# Shaping a nanobody against a Spirotrichea N6-adenine methyltransferase

A methionine projects from a helix of the target, an N6-adenine methyltransferase from Spirotrichea, offering a flexible, nonpolar side chain for a nanobody to enclose.

Target sequence: MIKQNNFIENSVSVGEGEDNNSIMPDNFRERRDLEQYFFTKNTIEHLLSSFTMAVPNPEDLEKKLCLICAPTLAKAFHERLGLKITILDIDERFKELPGFKYFDLQAPIPFENEFEYILFDPPFFYITLDQMSKAIQVVANGKKDIKLMMSFMIRDEAQVKQSFKMFNLERTQYQLEYATVKPNRWENYGLYANVDLPMIKRMKKKGGSKW

Starting nanobody: QVQLQESGGGLVQAGGSLRLSCAASGNTSSIVATGWYRQAPGKERELVASILSNGITDYADSVKGRFTISRDNAKNTVYLQMNSLKPEDTAVYYCAAFLGEVTDDGIYTFLGIRYWGQGTQVTVSS

Modelled complex:
Amino acid sequence: MIKQNNFIENSVSVGEGEDNNSIMPDNFRERRDLEQYFFTKNTIEHLLSSFTMAVPNPEDLEKKLCLICAPTLAKAFHERLGLKITILDIDERFKELPGFKYFDLQAPIPFENEFEYILFDPPFFYITLDQMSKAIQVVANGKKDIKLMMSFMIRDEAQVKQSFKMFNLERTQYQLEYATVKPNRWENYGLYANVDLPMIKRMKKKGGSKW
Amino acid sequence: QVQLQESGGGLVQAGGSLRLSCAASGNTSSIVATGWYRQAPGKERELVASILSNGITDYADSVKGRFTISRDNAKNTVYLQMNSLKPEDTAVYYCAAFLGEVTDDGIYTFLGIRYWGQGTQVTVSS
């Protein structure tokens, strides 16, 4: 049985019929059962450039960066830069990506890794924030200084900060863009982080922000 | 195909200023971003400041308000103005150029090719 929160409008997660502004072919559909939403090409290039500038040695970037539920970014790293970035996802359509590792947020299995950065684009509704926080802690594998970036709905910011309190997340100024979400609704999503990257900065309290 | 030449390093007293230059030659039209990095002994190389071809700049928290990155397109040169220098700013400073394309929509496409300068030493005495 699929559980849904009847008080959360699907309008935040729906980019019905918008042009295919992702890197994927038109016939590669987002899986609704996974609440899968692909980034726009602009967001992909922004994230790719931010990480590449932050960790300019390619072998270091391959060791240090883990992508979770963001397979199109992993695809871009491979196709544009030749990098084999670890990508954790349950969607096995991406298993041909060289860094693909099957990973179930609801049944996380620990493994040895050297990650220093995690970028996490989770489902928003069918898996709880507490379950996702536990899964991220499994991937962190005991590292207390892991740098985490995570997308979520801004309306749920208080719940994000509570469930991920050990990660000390703050909202960044960066506006994520999803390919099948109408542009006037992108403002409903935030990128939360415990680290600053090139072109992605945590916001200060109101009145100090000049974004 | 791109060569970077840093200059402007040296010895300076705390509170002083230096201006670093990164002159690019070769196929410079493909440069979409330039960054200044620094590496102190025993530490990893860290990004200090960056500038995109569209002029957007970025700074590490440790240098914000003290350092300014700028570009002179006519000279193919990126500058790092370093004011109010502190002993902890002592490091070898490197510039790096990232090659790519910029679409009419402002999307940056990195090609995975990056070039480094040879580095210039900055030493800040107390």
């Amino acid at each position: 049985m699929i559980k849904q929160n009847n008080f959360i409008e699907n309008s935040v997660s729906v980019g019905e019929g918008e042009d295919n502004n992702s890197i994927m072919p038109d016939n590669f559909r987002e899986r609704r059962d996974l609440e899968q939403y692909f980034f726009t090409k602009n967001t992909i290039e922004h994230l790719l450039s931010s990480f590449t500038m932050a960790v300019p040695n390619p072998e270091d970037l391959e060791k240090k960066l883990c992508l979770i539920c963001a397979p199109t970014l992993a695809k871009a790293f491979h196709e544009r830069l030749g990098l084999k970035i670890t990508i954790l996802d349950i969607d096995e359509r991406f298993k041909e990506l060289p860094g693909f590792k099957y990973f179930d947020l609801q049944a996380p299995i620990p493994f040895e890794n050297e990650f220093e950065y995690i970028l996490f684009d989770p489902p928003f509704f069918y898996i709880t924030l507490d379950q996702m926080s536990k899964a991220i802690q499994v991937v962190a594998n005991g590292k207390k200084d892991i740098k985490l970036m995570m997308s979520f709905m801004i309306r749920d910011e208080a719940q994000v900060k509570q469930s991920f309190k050990m990660f000390n997340l703050e909202r960044t100024q960066y506006q994520l863009e999803y390919a099948t979400v109408k542009p006037n609704r992108w403002e409903n999503y935030g990128l939360y982080a415990n680290v600053d990257l090139p072109m992605i900065k945590r916001m200060k309290k109101k009145g100090g922000s000049k974004w | 195909q791109v060569q970077l030449q840093e200059s402007g390093g040296g010895l300076v007293q705390a509170g002083g200023s230096l201006r670093l230059s990164c002159a690019a030659s070769g196929n410079t039209s493909s440069i979409v971003a330039t960054g200044w990095y620094r590496q102190a002994p025993g530490k990893e190389r860290e990004l200090v400041a960056s500038i995109l071809s569209n002029g957007i700049t970025d700074y590490a928290d440790s240098v914000k308000g003290r350092f300014t990155i700028s570009r002179d397109n006519a000279k193919n040169t990126v500058y790092l103005q370093m004011n109010s220098l502190k002993p902890e700013d002592t490091a070898v400073y490197y510039c790096a150029a990232f090659l790519g394309e910029v679409t009419d929509d402002g999307i940056y496409t990195f090609l995975g090719i990056r070039y480094w300068g040879q580095g210039t030493q900055v030493t800040v005495s107390s």

Every structure and outcome described here is computed rather than measured. Residues are numbered sequentially along each chain, without an antibody numbering scheme.

The methionine, target M53, initially meets binder A33, Y37, F98 and F110. The binder's CDR3 loop follows the helix from target N42 to M53, while CDR2 reaches a target loop bearing M199 and K201. Each mutant is built from and compared with the reference, the best design so far.

## F98->H + R114->S

If F98->H + R114->S is engineered into this binder, the target is predicted to find it a looser partner. Histidine keeps phenylalanine's contact with target M53 but loses T52. Serine gives up arginine's hydrogen bond to the target P56 backbone and its packing against P56 and P58. Either loss could matter, and the starting design remains the reference.

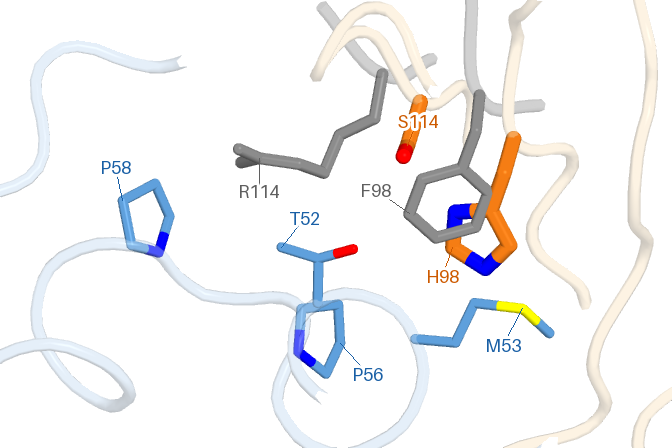
F98->H + R114->S, with old side chains in gray, new ones in orange, and target T52, M53, P56 and P58 in blue. Here and below, any dashes link polar atoms that lie close in one sampled model; the text counts only contacts that most of the models share.

## Y59->N + F110->V

Assuming the binder acquires Y59->N + F110->V, the modelled complex will be about as stable as before. Binder Y59 only grazes target K201, leaving little to lose. Valine gives up phenylalanine's contacts with target T52 and M53, but a new backbone hydrogen bond to S49 may compensate. Neither substitution is kept.

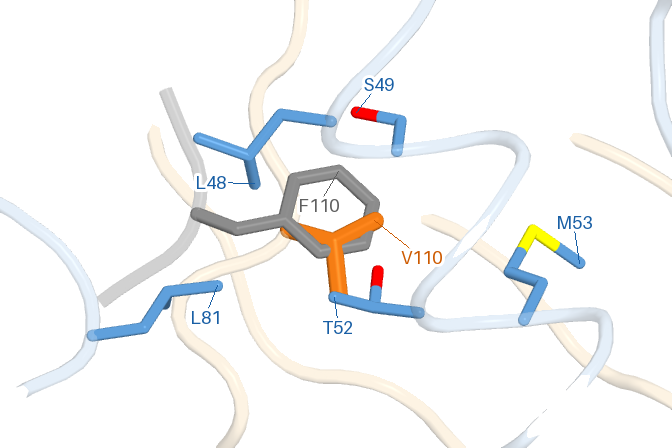
F110->V beside target S49, T52 and M53.

## R114->G

It would seem that R114->G leaves predicted affinity for the target higher. Arginine's contacts with target P56 and P58 disappear, and binder I113 settles against P58. Removing the long side chain may let this end of CDR3 fit more comfortably. This mutant becomes the reference.

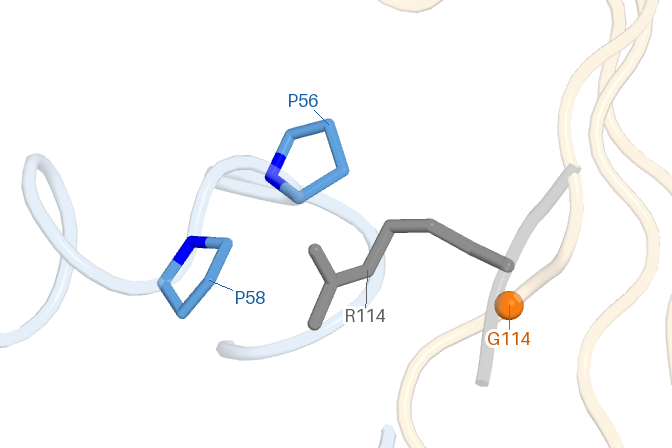
R114->G near target P56 and P58.

## F110->L

Consider F110->L, which is expected to worsen binding. Leucine retains target S49 and T52 and adds a backbone hydrogen bond to R80, but loses M53. That loss is an incomplete explanation, since the earlier valine mutant tolerates it. The reference keeps F110.

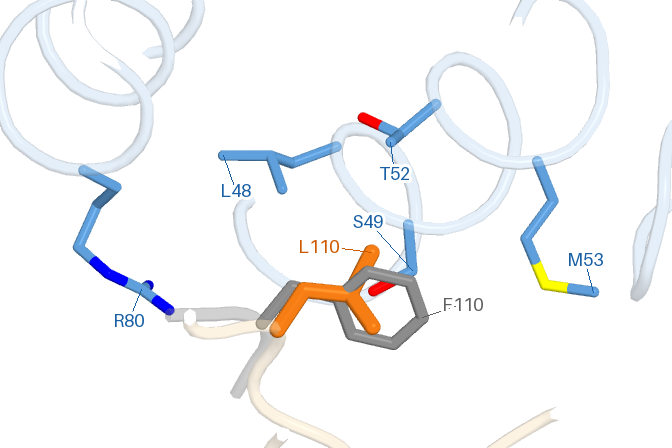
F110->L among target S49, T52, M53 and R80.

## D58->S + Y59->R + L111->W

With D58->S + Y59->R + L111->W engineered in, the binder is a looser partner in the prediction. Binder D58 forms a salt bridge with target K201 and a hydrogen bond to the M199 backbone, whereas serine merely brushes K201. Neither new large side chain finds a lasting contact. Losing the aspartate plausibly outweighs polar contacts gained elsewhere, although its effect is not isolated. The reference stands.

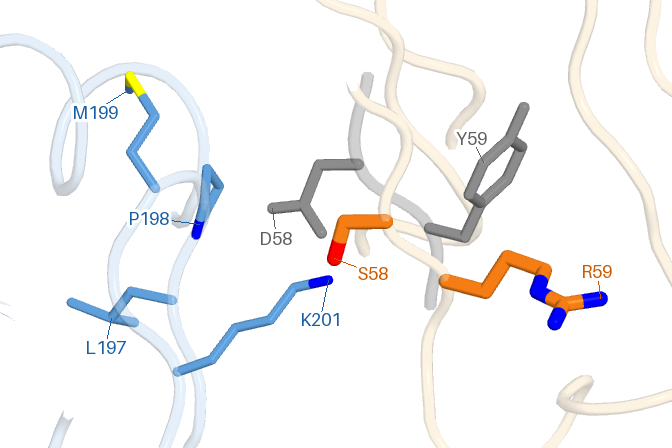
D58->S + Y59->R facing target P198, M199 and K201.

## D58->I + E101->A + L111->A

Once the binder acquires D58->I + E101->A + L111->A, the computed complex is far less stable. Isoleucine trades aspartate's polar bonds for nonpolar contact with target M53, P198 and M199. Meanwhile binder A33, L52 and F98 lose target M53, M199 and T52, respectively, suggesting disturbed packing. Binder positions 101 and 111 make little or no contact before or after. The mutant is discarded.

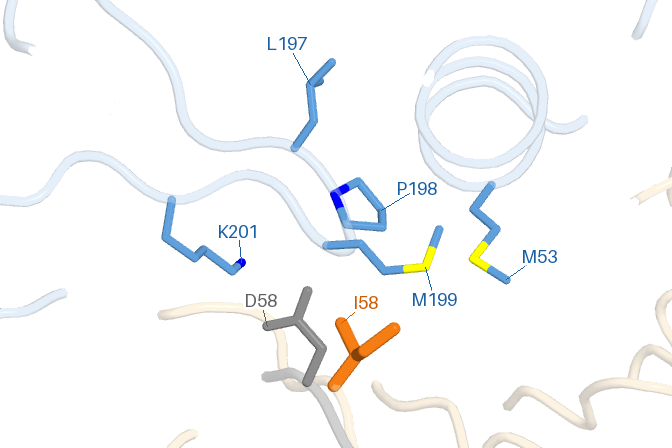
D58->I with target M53, P198, M199 and K201.

## F98->D

F98->D appears to leave predicted affinity far lower. The phenylalanine ring rests on target T52 and M53, and with aspartate the binder cannot be placed reliably. A short, charged side chain probably suits this patch poorly, because burying it strips away water without supplying an opposite charge. F98 stays.

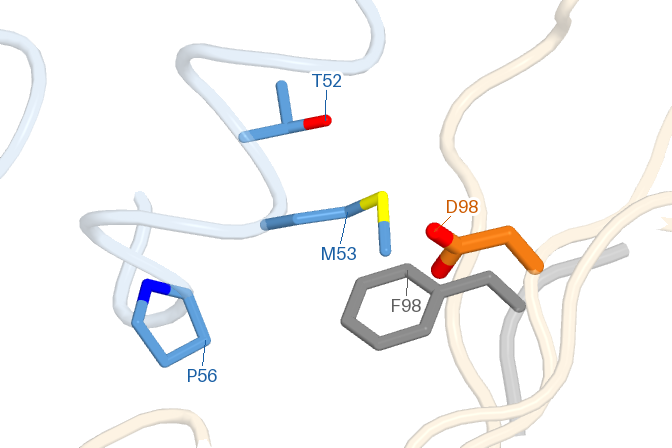
F98->D alongside target T52, M53 and P56.

## I107->V + T109->V + F110->L

Consider I107->V + T109->V + F110->L, which is predicted to improve binding. Like their predecessors, both valines lie against target E45, with V107 also meeting target N42. Leucine again exchanges target M53 for a backbone bond to R80. Elsewhere, binder L52 gains target M53, binder D58 gains target P198, and binder T57 forms a backbone hydrogen bond with target K201.

Because F110->L alone is unfavorable in the same reference, the difference lies with one or both valines, perhaps through a better seating of CDR3. All three substitutions enter the reference.

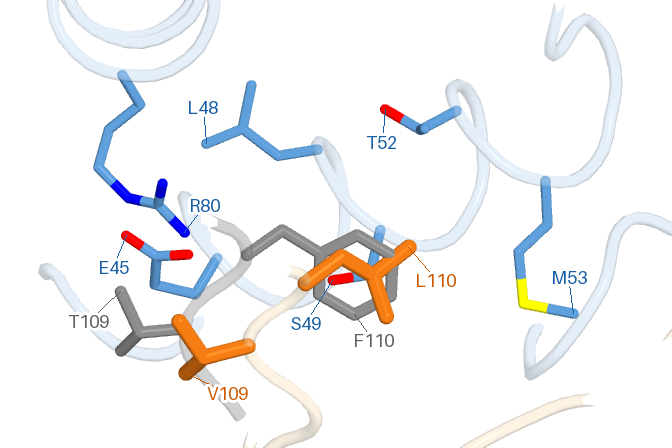
T109->V + F110->L along target E45, S49, T52, M53 and R80.

## L52->I + V109->H

If L52->I + V109->H is introduced, the target is expected to find a much looser partner. Isoleucine keeps target M199 but loses M53. Histidine still meets target E45, yet binder D105 loses its hydrogen bond to target N42. Altered branching and added bulk may each disturb the fit, and neither is carried forward.

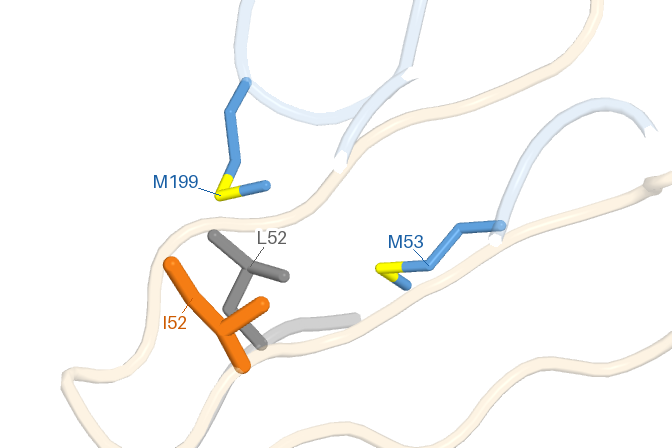
L52->I next to target M53 and M199.

## L111->Y + I113->K

Assuming the binder acquires L111->Y + I113->K, the complex is predicted to be more stable. Tyrosine skims target R80 and L81, where leucine has no lasting contact, and lysine replaces isoleucine's packing against target P58 with glancing contacts. Binder L110 gains a backbone hydrogen bond to target S49, while binder L52 loses target M53. These mixed changes do not clearly explain the gain. The mutant is the new reference.

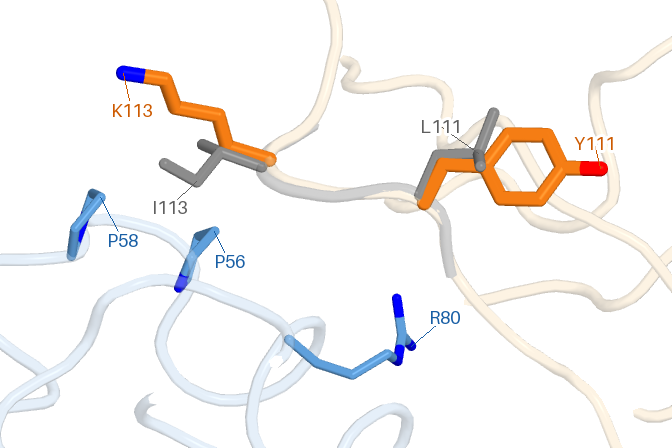
L111->Y + I113->K near target P56, P58 and R80.

## V109->Y + Y111->G

It would seem that V109->Y + Y111->G leaves computed affinity much lower. Valine sits against target E45, whereas the larger tyrosine only brushes E45 and S49. Glycine loses the light touch on target R80. The bonds from binder D105 and D61 to target N42 and R202 also vanish, suggesting a disturbance that spreads. The reference is retained.

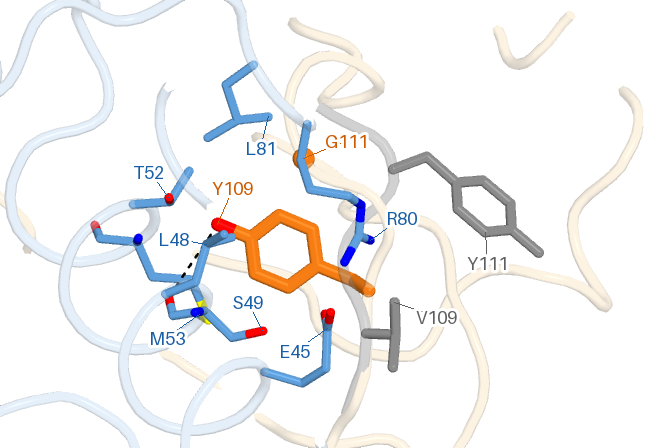
V109->Y + Y111->G with target E45, S49, R80 and L81.

## V102->L + V107->Y + V109->Y

Consider V102->L + V107->Y + V109->Y, which sharply worsens modelled binding. Binder position 102 stays clear of the target. Y107 keeps target N42 but loses E45, which binder Y109 still contacts. Binder D105 and L110 lose target N42 and M53, respectively. The rings may be too bulky to lie along the helix, and the mutant is set aside.

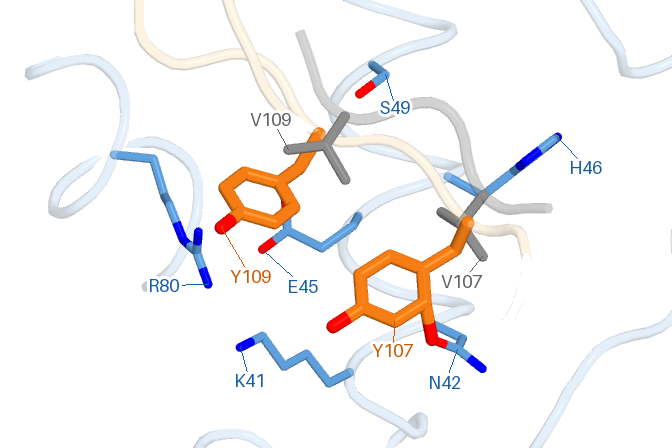
V107->Y + V109->Y along target N42, E45, H46 and S49.

## L110->V

If L110->V is engineered in, the target is predicted to find an essentially unchanged partner. Valine loses target T52 and the backbone bond to R80, but preserves packing with S49 and M53 and the backbone bond to S49. Those contacts apparently suffice. The reference keeps leucine.

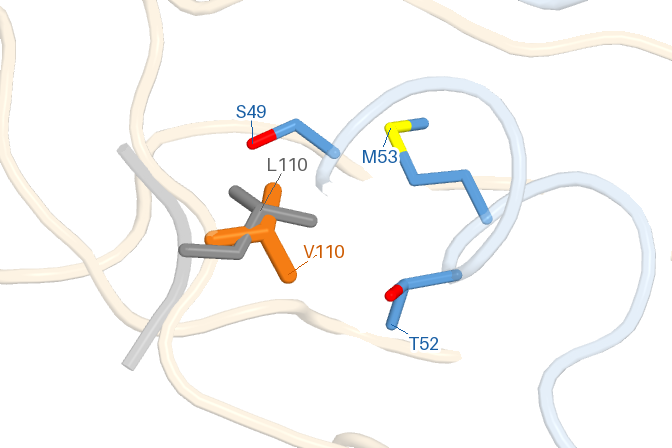
L110->V beside target S49, T52 and M53.

## S50->G + Y108->A + L110->Y

Should the binder acquire S50->G + Y108->A + L110->Y, the modelled complex will be far less stable. In the reference, binder S50 grazes target M53 and P198, binder Y108 spans target S49 and M199, and binder L110 fits against the helix. The mutant yields no dependable binding geometry, so a cavity at 108 or crowding at 110 remains conjecture. None is adopted.

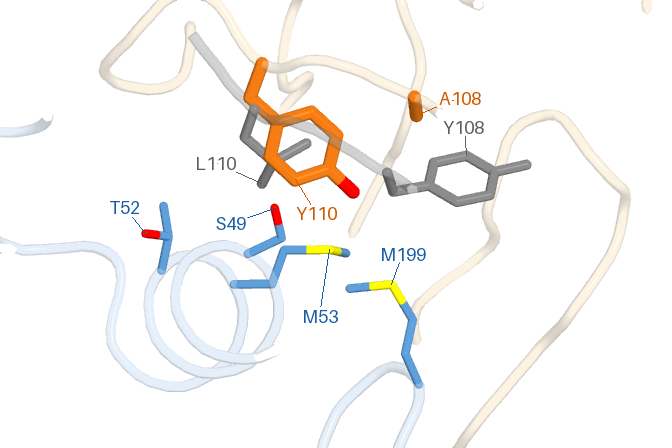
Y108->A + L110->Y laid onto the reference pose, with target S49, T52, M53 and M199.

## A33->I + V107->G

A33->I + V107->G seems to leave predicted affinity much lower. Isoleucine contacts target M53, as alanine does, but glycine loses target E45 and scarcely reaches N42. Salt bridges from binder D61 and K64 to target R202 and D196 also break. A slacker CDR3 or crowding at the methionine could be responsible. The reference is unchanged.

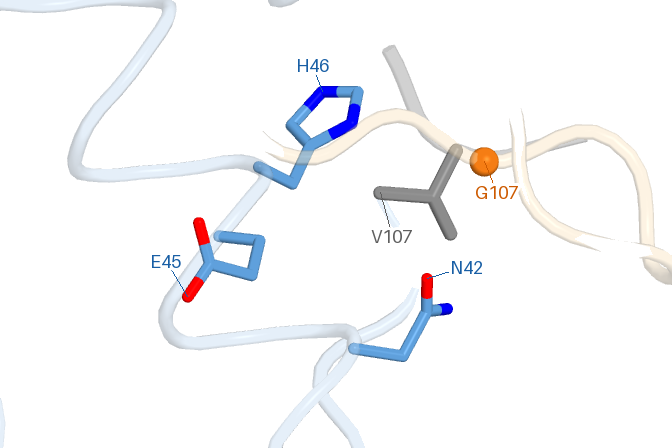
V107->G opposite target N42, E45 and H46.

## F98->D + Y111->G

Consider F98->D + Y111->G, which is expected to worsen binding greatly. The substitutions remove one ring covering target T52, M53 and P56 and another skimming R80 and L81, and no trustworthy arrangement emerges. This echoes F98->D alone, so the aspartate is probably sufficient to explain it. Both are rejected.

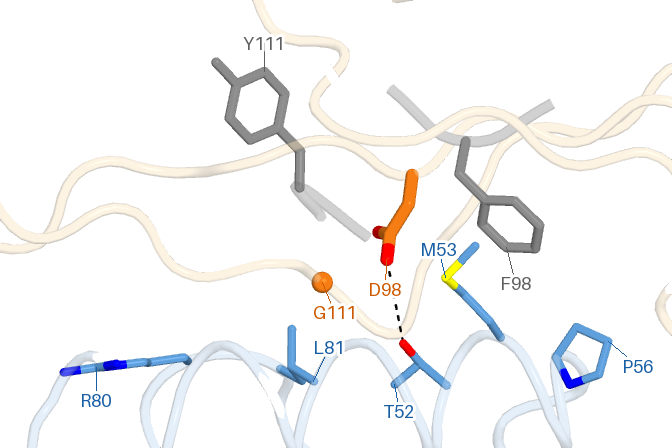
F98->D + Y111->G with target T52, M53, P56, R80 and L81.

## V107->L + Y108->G + L110->D

If V107->L + Y108->G + L110->D is built in, the binder becomes a far looser partner in the prediction. These positions release target N42, E45, S49, T52, M53 and M199, leaving only faint contact with R80. The binder shifts, and its E44 loses the salt bridge to target K64. Removing a ring and adding a charge plausibly unseats CDR3. The reference holds.

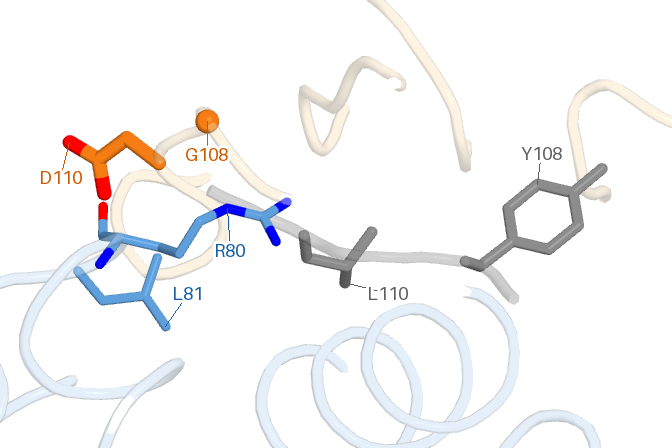
Y108->G + L110->D near target R80 and L81, with the old binder laid onto the new pose.

## The resulting design and what the target favors

The best design carries I107->V + T109->V + F110->L + L111->Y + I113->K + R114->G and is predicted to bind far better than the start, with a confidently modelled interface.

Final nanobody: QVQLQESGGGLVQAGGSLRLSCAASGNTSSIVATGWYRQAPGKERELVASILSNGITDYADSVKGRFTISRDNAKNTVYLQMNSLKPEDTAVYYCAAFLGEVTDDGVYVLYGKGYWGQGTQVTVSS

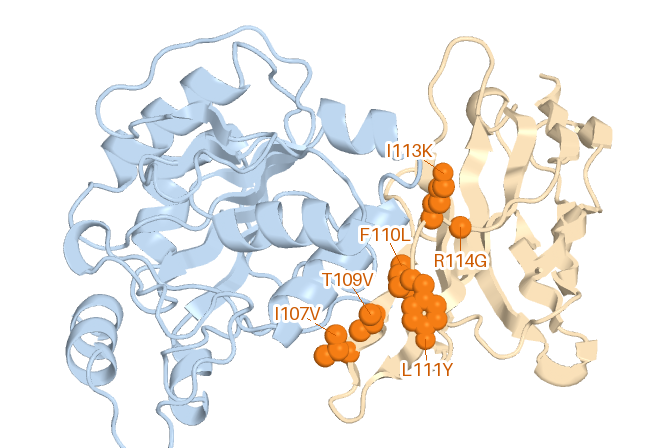
The final complex, with the target in pale blue, the binder in pale orange and side chains that differ from the start as orange spheres.

The predictions favor a nonpolar surround for target M53, formed by aromatic F98, small A33 and L110 of the binder, with binder Y37 bonding to the methionine's backbone. Along the helix, they favor compact valines at binder positions 107 and 109, tyrosine at 108, and leucine or valine at 110, where the preference depends on the neighbors. At the target loop, they favor complementary charges: binder D58, D61 and K64 opposite target K201, R202 and D196. At the rim, glycine is preferred to arginine at binder position 114, while Y111 and K113 are supported only as a pair.

The clearest thing to avoid is aspartate at binder position 98. The predictions also disfavor mutants that remove the binder's charge at 58, put rings at 107 or 109, or strip the side chain from 107 or 108, although each of these warnings rests on combined substitutions.